Scientist: How does an antibody grip a helical surface lined with acidic side chains, with only a little hydrophobic area among them? The target is a DUF6894 domain-containing protein from Alphaproteobacteria.

Target: MPRYYFDAYDQSDLTRDEEGIHCDLRSEIQERAIDALPDMARDALPNGPNHDFRIQVRDESDRVVFRATLTLTSEWFEGGPAR

Starting antibody Fv: VH: QVQLVQSGAEVKKPGSSVKVSCKASGGSFSNNDFGWVRQAPGQGLEWVGSVRPISGLKNYARKFQGRVTITADKSSNIAYMELTSLRFEDTAVYYCARGLEYYGGGTLYYDYHGLGVWGQGTTVTVSS VL: QSALTQPPSASGSPGQSVTISCTGTYNGGKYLFRVSWYQQHAGKVPKLMIFEVSKRPSGVPDRFSGSKSGNTASLTVSGLQAEDEADYYCSSAGYISRILVFGGGTKLTVL

A model of the two together, with the target as the first chain:
Amino acid sequence: MPRYYFDAYDQSDLTRDEEGIHCDLRSEIQERAIDALPDMARDALPNGPNHDFRIQVRDESDRVVFRATLTLTSEWFEGGPAR
Amino acid sequence: QVQLVQSGAEVKKPGSSVKVSCKASGGSFSNNDFGWVRQAPGQGLEWVGSVRPISGLKNYARKFQGRVTITADKSSNIAYMELTSLRFEDTAVYYCARGLEYYGGGTLYYDYHGLGVWGQGTTVTVSS
Amino acid sequence: QSALTQPPSASGSPGQSVTISCTGTYNGGKYLFRVSWYQQHAGKVPKLMIFEVSKRPSGVPDRFSGSKSGNTASLTVSGLQAEDEADYYCSSAGYISRILVFGGGTKLTVL
Repeated sequence: MPRYYFDAYDQSDLTRDEEGIHCDLRSEIQERAIDALPDMARDALPNGPNHDFRIQVRDESDRVVFRATLTLTSEWFEGGPAR
Repeated sequence: QVQLVQSGAEVKKPGSSVKVSCKASGGSFSNNDFGWVRQAPGQGLEWVGSVRPISGLKNYARKFQGRVTITADKSSNIAYMELTSLRFEDTAVYYCARGLEYYGGGTLYYDYHGLGVWGQGTTVTVSS
Repeated sequence: QSALTQPPSASGSPGQSVTISCTGTYNGGKYLFRVSWYQQHAGKVPKLMIFEVSKRPSGVPDRFSGSKSGNTASLTVSGLQAEDEADYYCSSAGYISRILVFGGGTKLTVL
């Protein structure tokens, strides 16, 4: 069974997956990668007006086969409370 | 109200297999993960693995990889754990447990890692 | 190693506060993720007391509180009562693997 490695980025902070997970289906890779993103956001936010989370999946040859990104952007408009 | 009802106690010989059932009532079956936790006599809690019924996604603790199969039957609302090649040290109470549903701001949330609902446990005794 | 370490025992007198620690790093070098705490009275099924580090399920008294700093999570039981005497287990999970690990448990004695 092929093994895949799920690297996690919190902004530029990389946590490299050295263990990997055996996956047979694209749907398994997608589900694991995408499910991790809300959990990372719950741990890290709020933290500034813009924040990116990314899971990047590599095969055993270190080739990237899948990527999922969750992006927060926020902004103030006129009429909000004074600074 | 949410209940998890497990199958009855089992006495098994070494080298055999056991399949424990966990019937869920109340709450959503498909949208929650169902996990299995065991506790040997006088010992602590040990994770076995889980299944997500809606997708079939599974996790198994490394210790049980190759010996355990966890499945879910959405039509009957039953989760199953089958453990093969039983050993004396597999003697334990086996609990099924479900993640937590909770409300925040009128929205229903799921916490798959906090085991909020537990079955009554199934005692599996491995003896010759 | 990804094991969670708890002290094997803790004790306090009625009305005091007791803190139980849970220390470890999960695979991948992350701090503890999705810390939960479970209470188990002798002969009973476990009960979830704290989830997501510091949240209480409905029906759990506010004298139970949870926190985390670095790779150590803590459960604090304030206003200690006789019925708080039980075994307490922490758990943590991997972001990707979804595999839970449990601490070895702490026997809390009310003196």

Colleague: All structures and outcomes here are computed, with no binding measured experimentally. Numbering runs sequentially along each chain. Residues labelled heavy-chain or light-chain are the antibody's, and unlabelled ones are the target's.

Scientist: Light-chain R98, in CDR-L3, forms salt bridges with D35 and D39, packs on D35 and hydrogen-bonds to its backbone. After light-chain R98→K, does the antibody attach better?

Colleague: Yes, it is predicted to, and this mutant becomes the parent for further changes. Lysine keeps both salt bridges, so positive charge may be enough here. Other contacts drop away, leaving the gain unexplained.

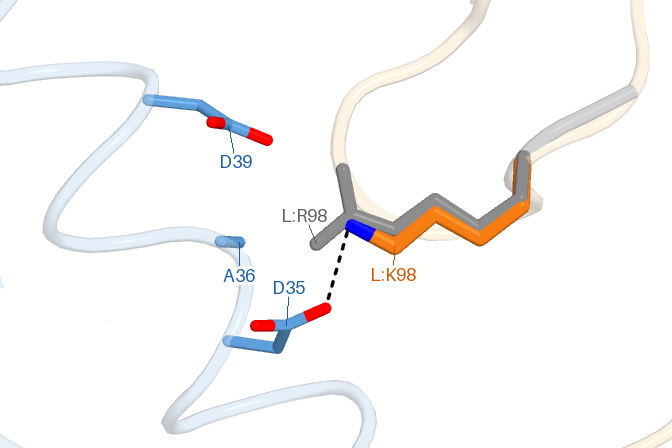
Light-chain R98→K beside D35, A36 and D39, with the old side chain gray, the new one orange and target residues blue. Dashes in these pictures mark polar contacts in a single prediction; the text follows the consensus of the predictions, so the two can differ.

Scientist: Light-chain G29, in CDR-L1, has no steady target contact. Does binding survive light-chain G29→I intact?

Colleague: No, predicted binding weakens, with no reliable pose, so the parent stays. Perhaps a branched hydrophobic side chain suits this loop poorly.

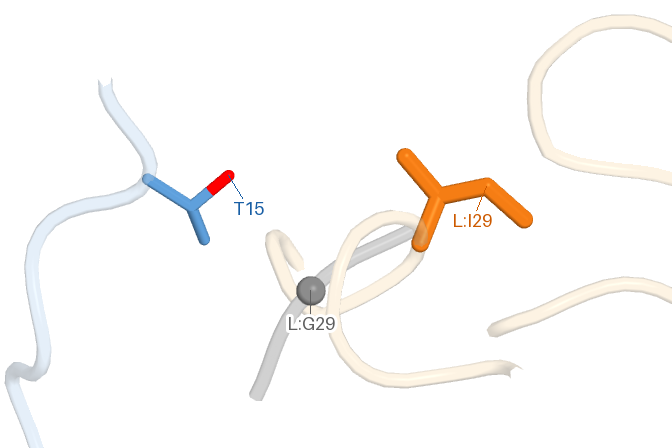
Light-chain G29→I near T15.

Scientist: Light-chain Y95 packs on D39, M40 and D43 and hydrogen-bonds to D43; light-chain F33 grazes D43, and light-chain L100 makes no contact. Is light-chain F33→G, Y95→R and L100→Q a gain-of-binding mutant?

Colleague: Yes, it gains predicted binding and becomes the parent. The arginine packs on A36, D39 and M40 and pairs with D39 and D43, while light-chain K98 releases D39. The other new residues make no contact. Charge pairing may help, but the credit can't be divided.

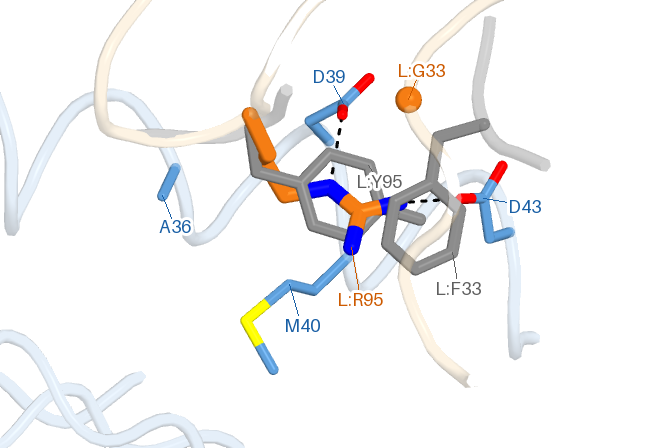
Light-chain Y95→R and F33→G with A36, D39, M40 and D43.

Scientist: Heavy-chain L57, in CDR-H2, lies against E28, E31 and R32. Is heavy-chain L57→T a gain or a loss?

Colleague: Seemingly a loss, as modelled, so leucine stays. Threonine touches E28 and hydrogen-bonds to E31 but leaves R32. Covering the carbon stems of these charged residues probably matters more than adding a polar bond.

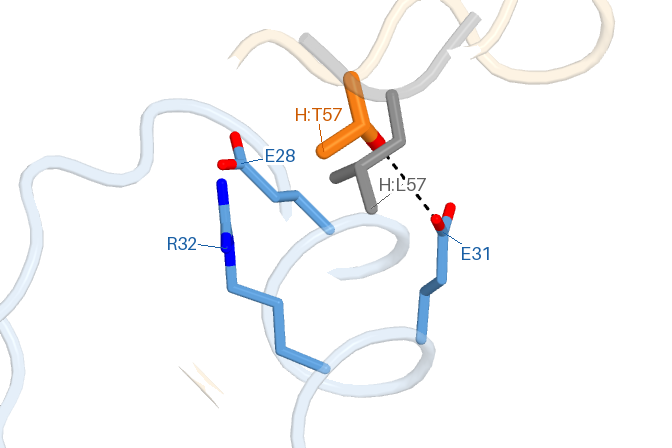
Heavy-chain L57→T with E28, E31 and R32.

Scientist: Heavy-chain N59 hydrogen-bonds to R32, light-chain R34 pairs with D39 and D43, and light-chain Y31 contacts nothing. Does heavy-chain N59→F with light-chain Y31→F and R34→Y make a stronger binder or a weaker one?

Colleague: A much weaker one by prediction, with no dependable pose. Aromatic rings probably can't replace that hydrogen bond and those salt bridges.

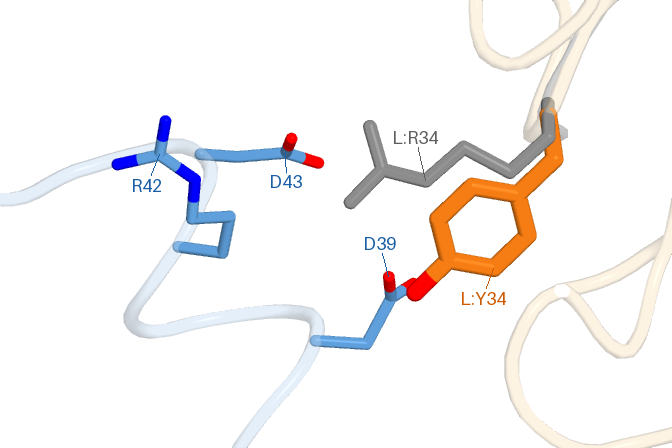
Light-chain R34→Y laid onto the parent's pose, with D39, R42 and D43.

Scientist: Heavy-chain S55 hydrogen-bonds to E31, light-chain R95 pairs with D39 and D43, and the light-chain S97 backbone bonds to R32. Does heavy-chain S55→K with light-chain R95→V and S97→A render the antibody less effective?

Colleague: Yes, predicted binding is far poorer and the pose uncertain. Valine lacks arginine's reach and charge, and lysine may crowd the serine's site, though neither is tested alone.

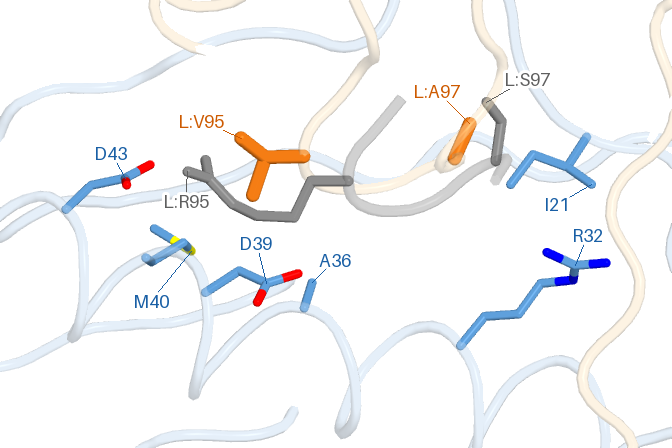
Light-chain R95→V and S97→A with I21, R32, A36, D39, M40 and D43.

Scientist: Take heavy-chain L57→Q with light-chain Y31→D and R34→V, replacing the leucine on E28, E31 and R32, the noncontacting tyrosine, and the arginine on D39 and D43. Does it attach better?

Colleague: No, it is expected to attach far less well. Glutamine packs only on R32, and the other two touch nothing. Heavy-chain H113 gains a hydrogen bond to D39, but light-chain R95 loses A36, D39 and M40. Both chains' grips appear to loosen.

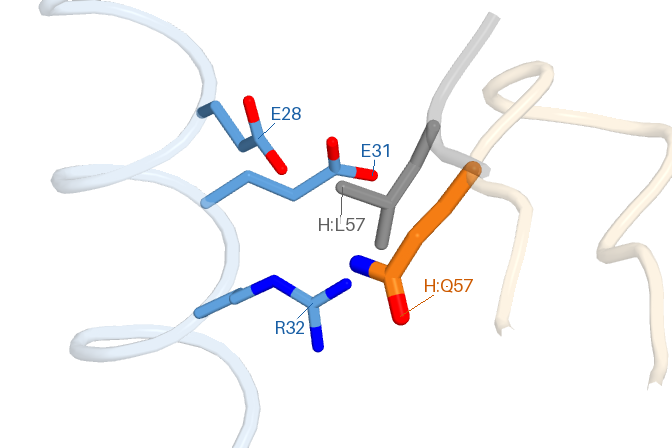
Heavy-chain L57→Q with E28, E31 and R32.

Scientist: Heavy-chain R52 forms salt bridges with E31 and D35, and heavy-chain S55 shares E31. Does binding survive heavy-chain R52→L and S55→D with light-chain Y31→R and R34→G, which also replaces the arginine on D39 and D43?

Colleague: No, computed binding falls sharply, without a trustworthy pose. Removing two paired arginines and putting an acid beside E31 plausibly spoils the charge match.

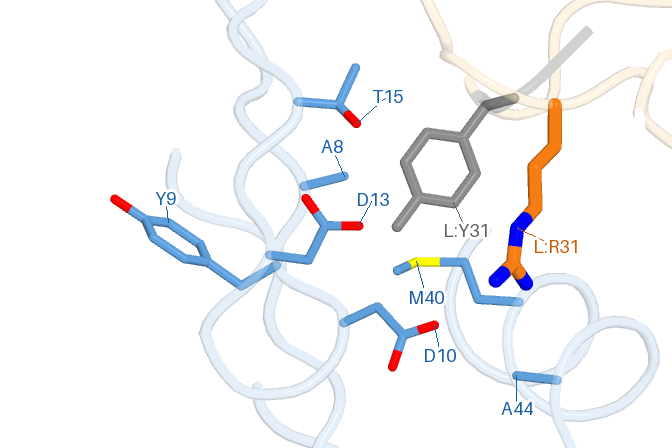
Light-chain Y31→R near D10, D13, T15 and M40.

Scientist: Light-chain Y31 has no steady partner. Is light-chain Y31→N alone a gain-of-binding mutant?

Colleague: No, it is predicted to be neutral, and the parent stands. Asparagine makes no contact either, though light-chain K30 now rests on T15. The ring seems dispensable.

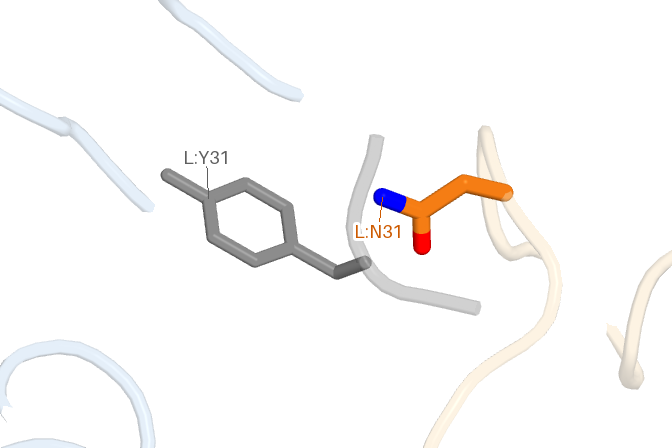
Light-chain Y31→N, with the parent laid onto the new pose and no target residue close enough to draw.

Scientist: Consider heavy-chain R52→G with light-chain G28→K, R34→M and S97→G. Both arginines pair with acids, the serine's backbone bonds to R32, and the original glycine contacts nothing. Gain or loss?

Colleague: A large predicted loss, with no convincing pose. Methionine offers length without charge and glycine neither, so the missing salt bridges are likely suspects.

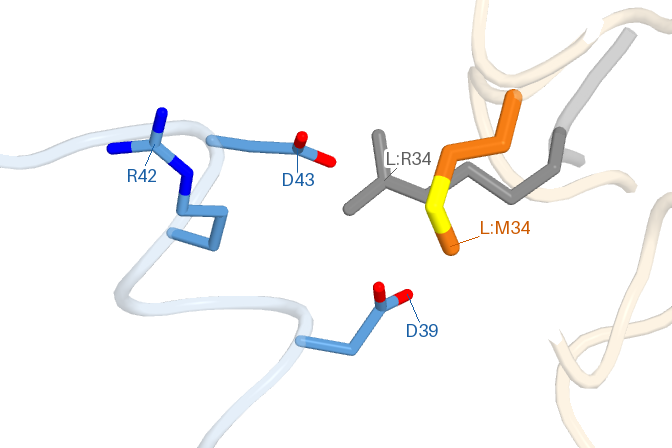
Light-chain R34→M laid onto the parent's pose, with D39, R42 and D43.

Scientist: Heavy-chain R52→Q alone alters the partner of E31 and D35. Stronger or weaker than the parent?

Colleague: Far weaker, as modelled. Glutamine holds neither acid, and heavy-chain S55 and L57 lose E31 too. The arginine apparently anchors its neighbours as well.

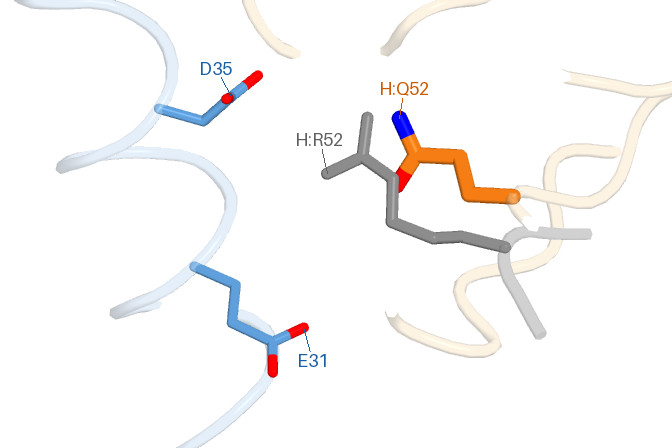
Heavy-chain R52→Q with E31 and D35.

Scientist: Light-chain G28→P, R34→I and R95→K replaces a noncontacting glycine and both arginines on D39 and D43. Is the antibody less effective?

Colleague: Yes, predicted binding is much worse, and no clear pose emerges. Isoleucine removes a charge and proline may distort CDR-L1, so the lysine can't be judged separately.

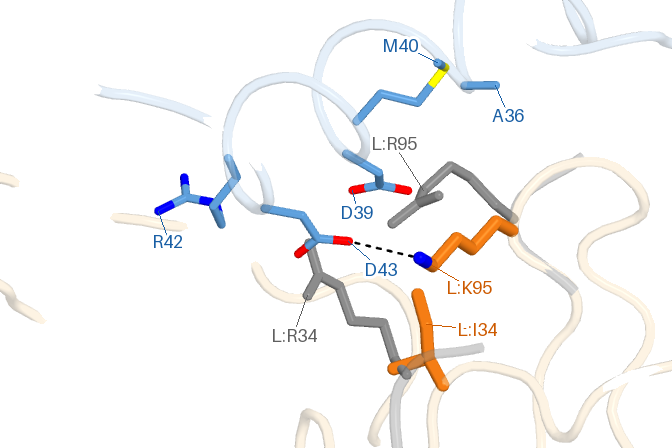
Light-chain R95→K and R34→I with A36, D39, M40, R42 and D43.

Scientist: Light-chain K30 pairs with D13 in this parent. Does heavy-chain L57→F, at the E28, E31 and R32 patch, with light-chain K30→M, Y31→S and R95→K attach better?

Colleague: No, far less well by prediction, and the pose is unreliable. The ring may be too bulky, methionine can't form a salt bridge, and lysine may not span D39 and D43 as arginine does.

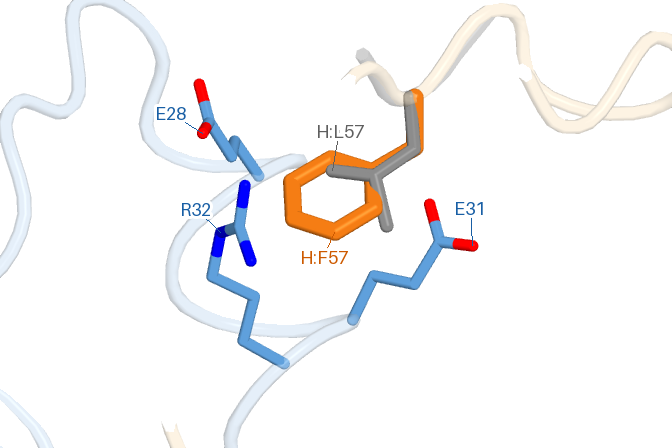
Heavy-chain L57→F laid onto the parent's pose, with E28, E31 and R32.

Scientist: Light-chain G29→N, R95→Y and S97→D alters a noncontacting glycine, the arginine on A36, D39, M40 and D43, and the serine whose backbone holds R32. Does binding survive intact?

Colleague: Yes, and it is predicted to improve, giving a new parent. The restored tyrosine packs on all four residues and hydrogen-bonds to D43. Aspartate keeps the backbone bond, and asparagine brushes T15. An acid near R32 may help, but the changes aren't separated.

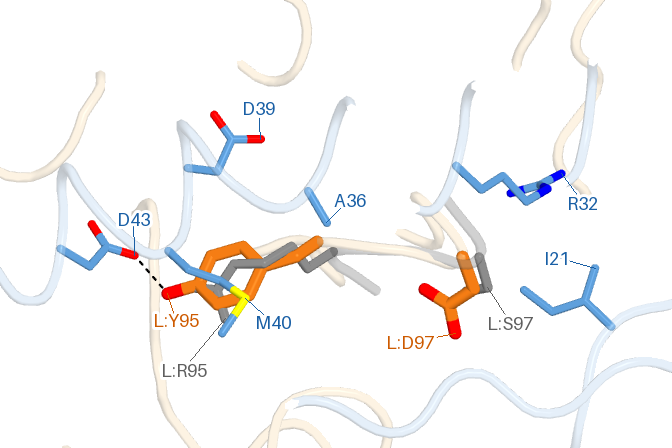
Light-chain R95→Y and S97→D with I21, R32, A36, D39, M40 and D43.

Scientist: Heavy-chain H113, in CDR-H3, just grazes D39; light-chain Y31, L32 and Q100 make no contact. Does heavy-chain H113→D with light-chain Y31→I, L32→G and Q100→L gain binding?

Colleague: Yes, it gains predicted binding and takes over as parent. Of the new residues, only glycine touches the target, lightly at D43, but the light-chain G33 backbone now hydrogen-bonds to D43. Added flexibility may let CDR-L1 settle closer.

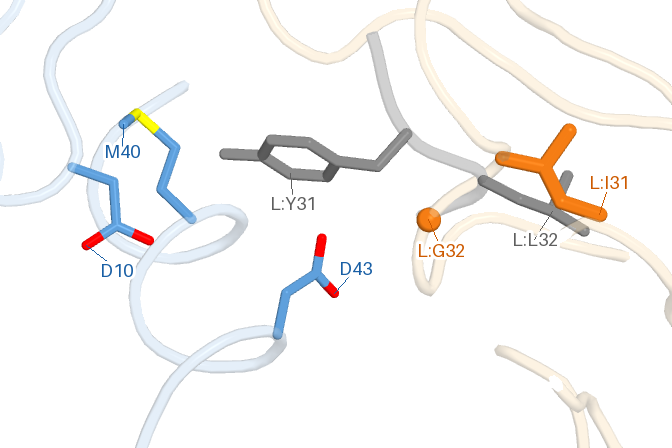
Light-chain L32→G and Y31→I with D10, M40 and D43.

Scientist: Heavy-chain R52→K and S55→D with light-chain Y95→W replaces the partners of E31 and D35 and the tyrosine bonded to D43. Gain or loss?

Colleague: Seemingly a large loss, as computed. Lysine scarcely reaches E31, aspartate sits near its like charge, and tryptophan packs without the hydrogen bond. Light-chain K68 picks up D43, but heavy-chain L57 and K58 lose R32, suggesting that CDR-H2 comes loose.

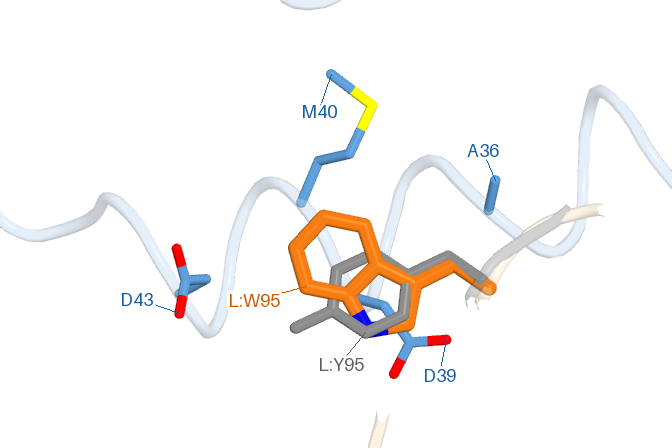
Light-chain Y95→W with A36, D39, M40 and D43.

Scientist: Which design comes out best?

Colleague: The last parent, predicted to bind far better than the start, with a confidently modelled interface. It carries heavy-chain H113→D and light-chain G29→N, Y31→I, L32→G, F33→G, S97→D and R98→K.

Its sequence: VH: QVQLVQSGAEVKKPGSSVKVSCKASGGSFSNNDFGWVRQAPGQGLEWVGSVRPISGLKNYARKFQGRVTITADKSSNIAYMELTSLRFEDTAVYYCARGLEYYGGGTLYYDYDGLGVWGQGTTVTVSS VL: QSALTQPPSASGSPGQSVTISCTGTYNGNKIGGRVSWYQQHAGKVPKLMIFEVSKRPSGVPDRFSGSKSGNTASLTVSGLQAEDEADYYCSSAGYIDKILVFGGGTKLTVL

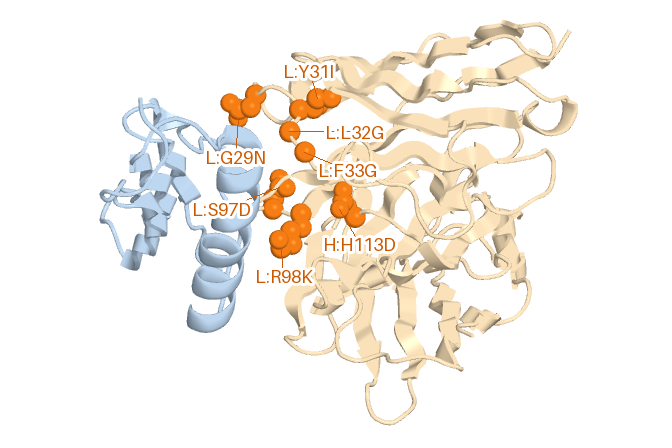
The final complex, with the target pale blue, the antibody pale orange and side chains that differ from the start as orange spheres.

Scientist: What does this target want from a binder?

Colleague: The predictions favor well-placed positive charges: heavy-chain R52 on E31 and D35, light-chain K98 on D35, and light-chain R34 on D39. They favor heavy-chain L57 for hydrophobic cover, small polar heavy-chain S55 and N59 for hydrogen bonds, and light-chain Y95 across A36 to D43, where arginine also serves. Backbone bonds to R32 and D43 complete the grip, with glycines at light-chain 32 and 33.

They argue against neutralizing heavy-chain R52, swapping heavy-chain L57 for threonine, or putting isoleucine at light-chain 29. Replacing light-chain R34 or placing an acid beside E31 also looks costly, though that evidence comes only from combined changes.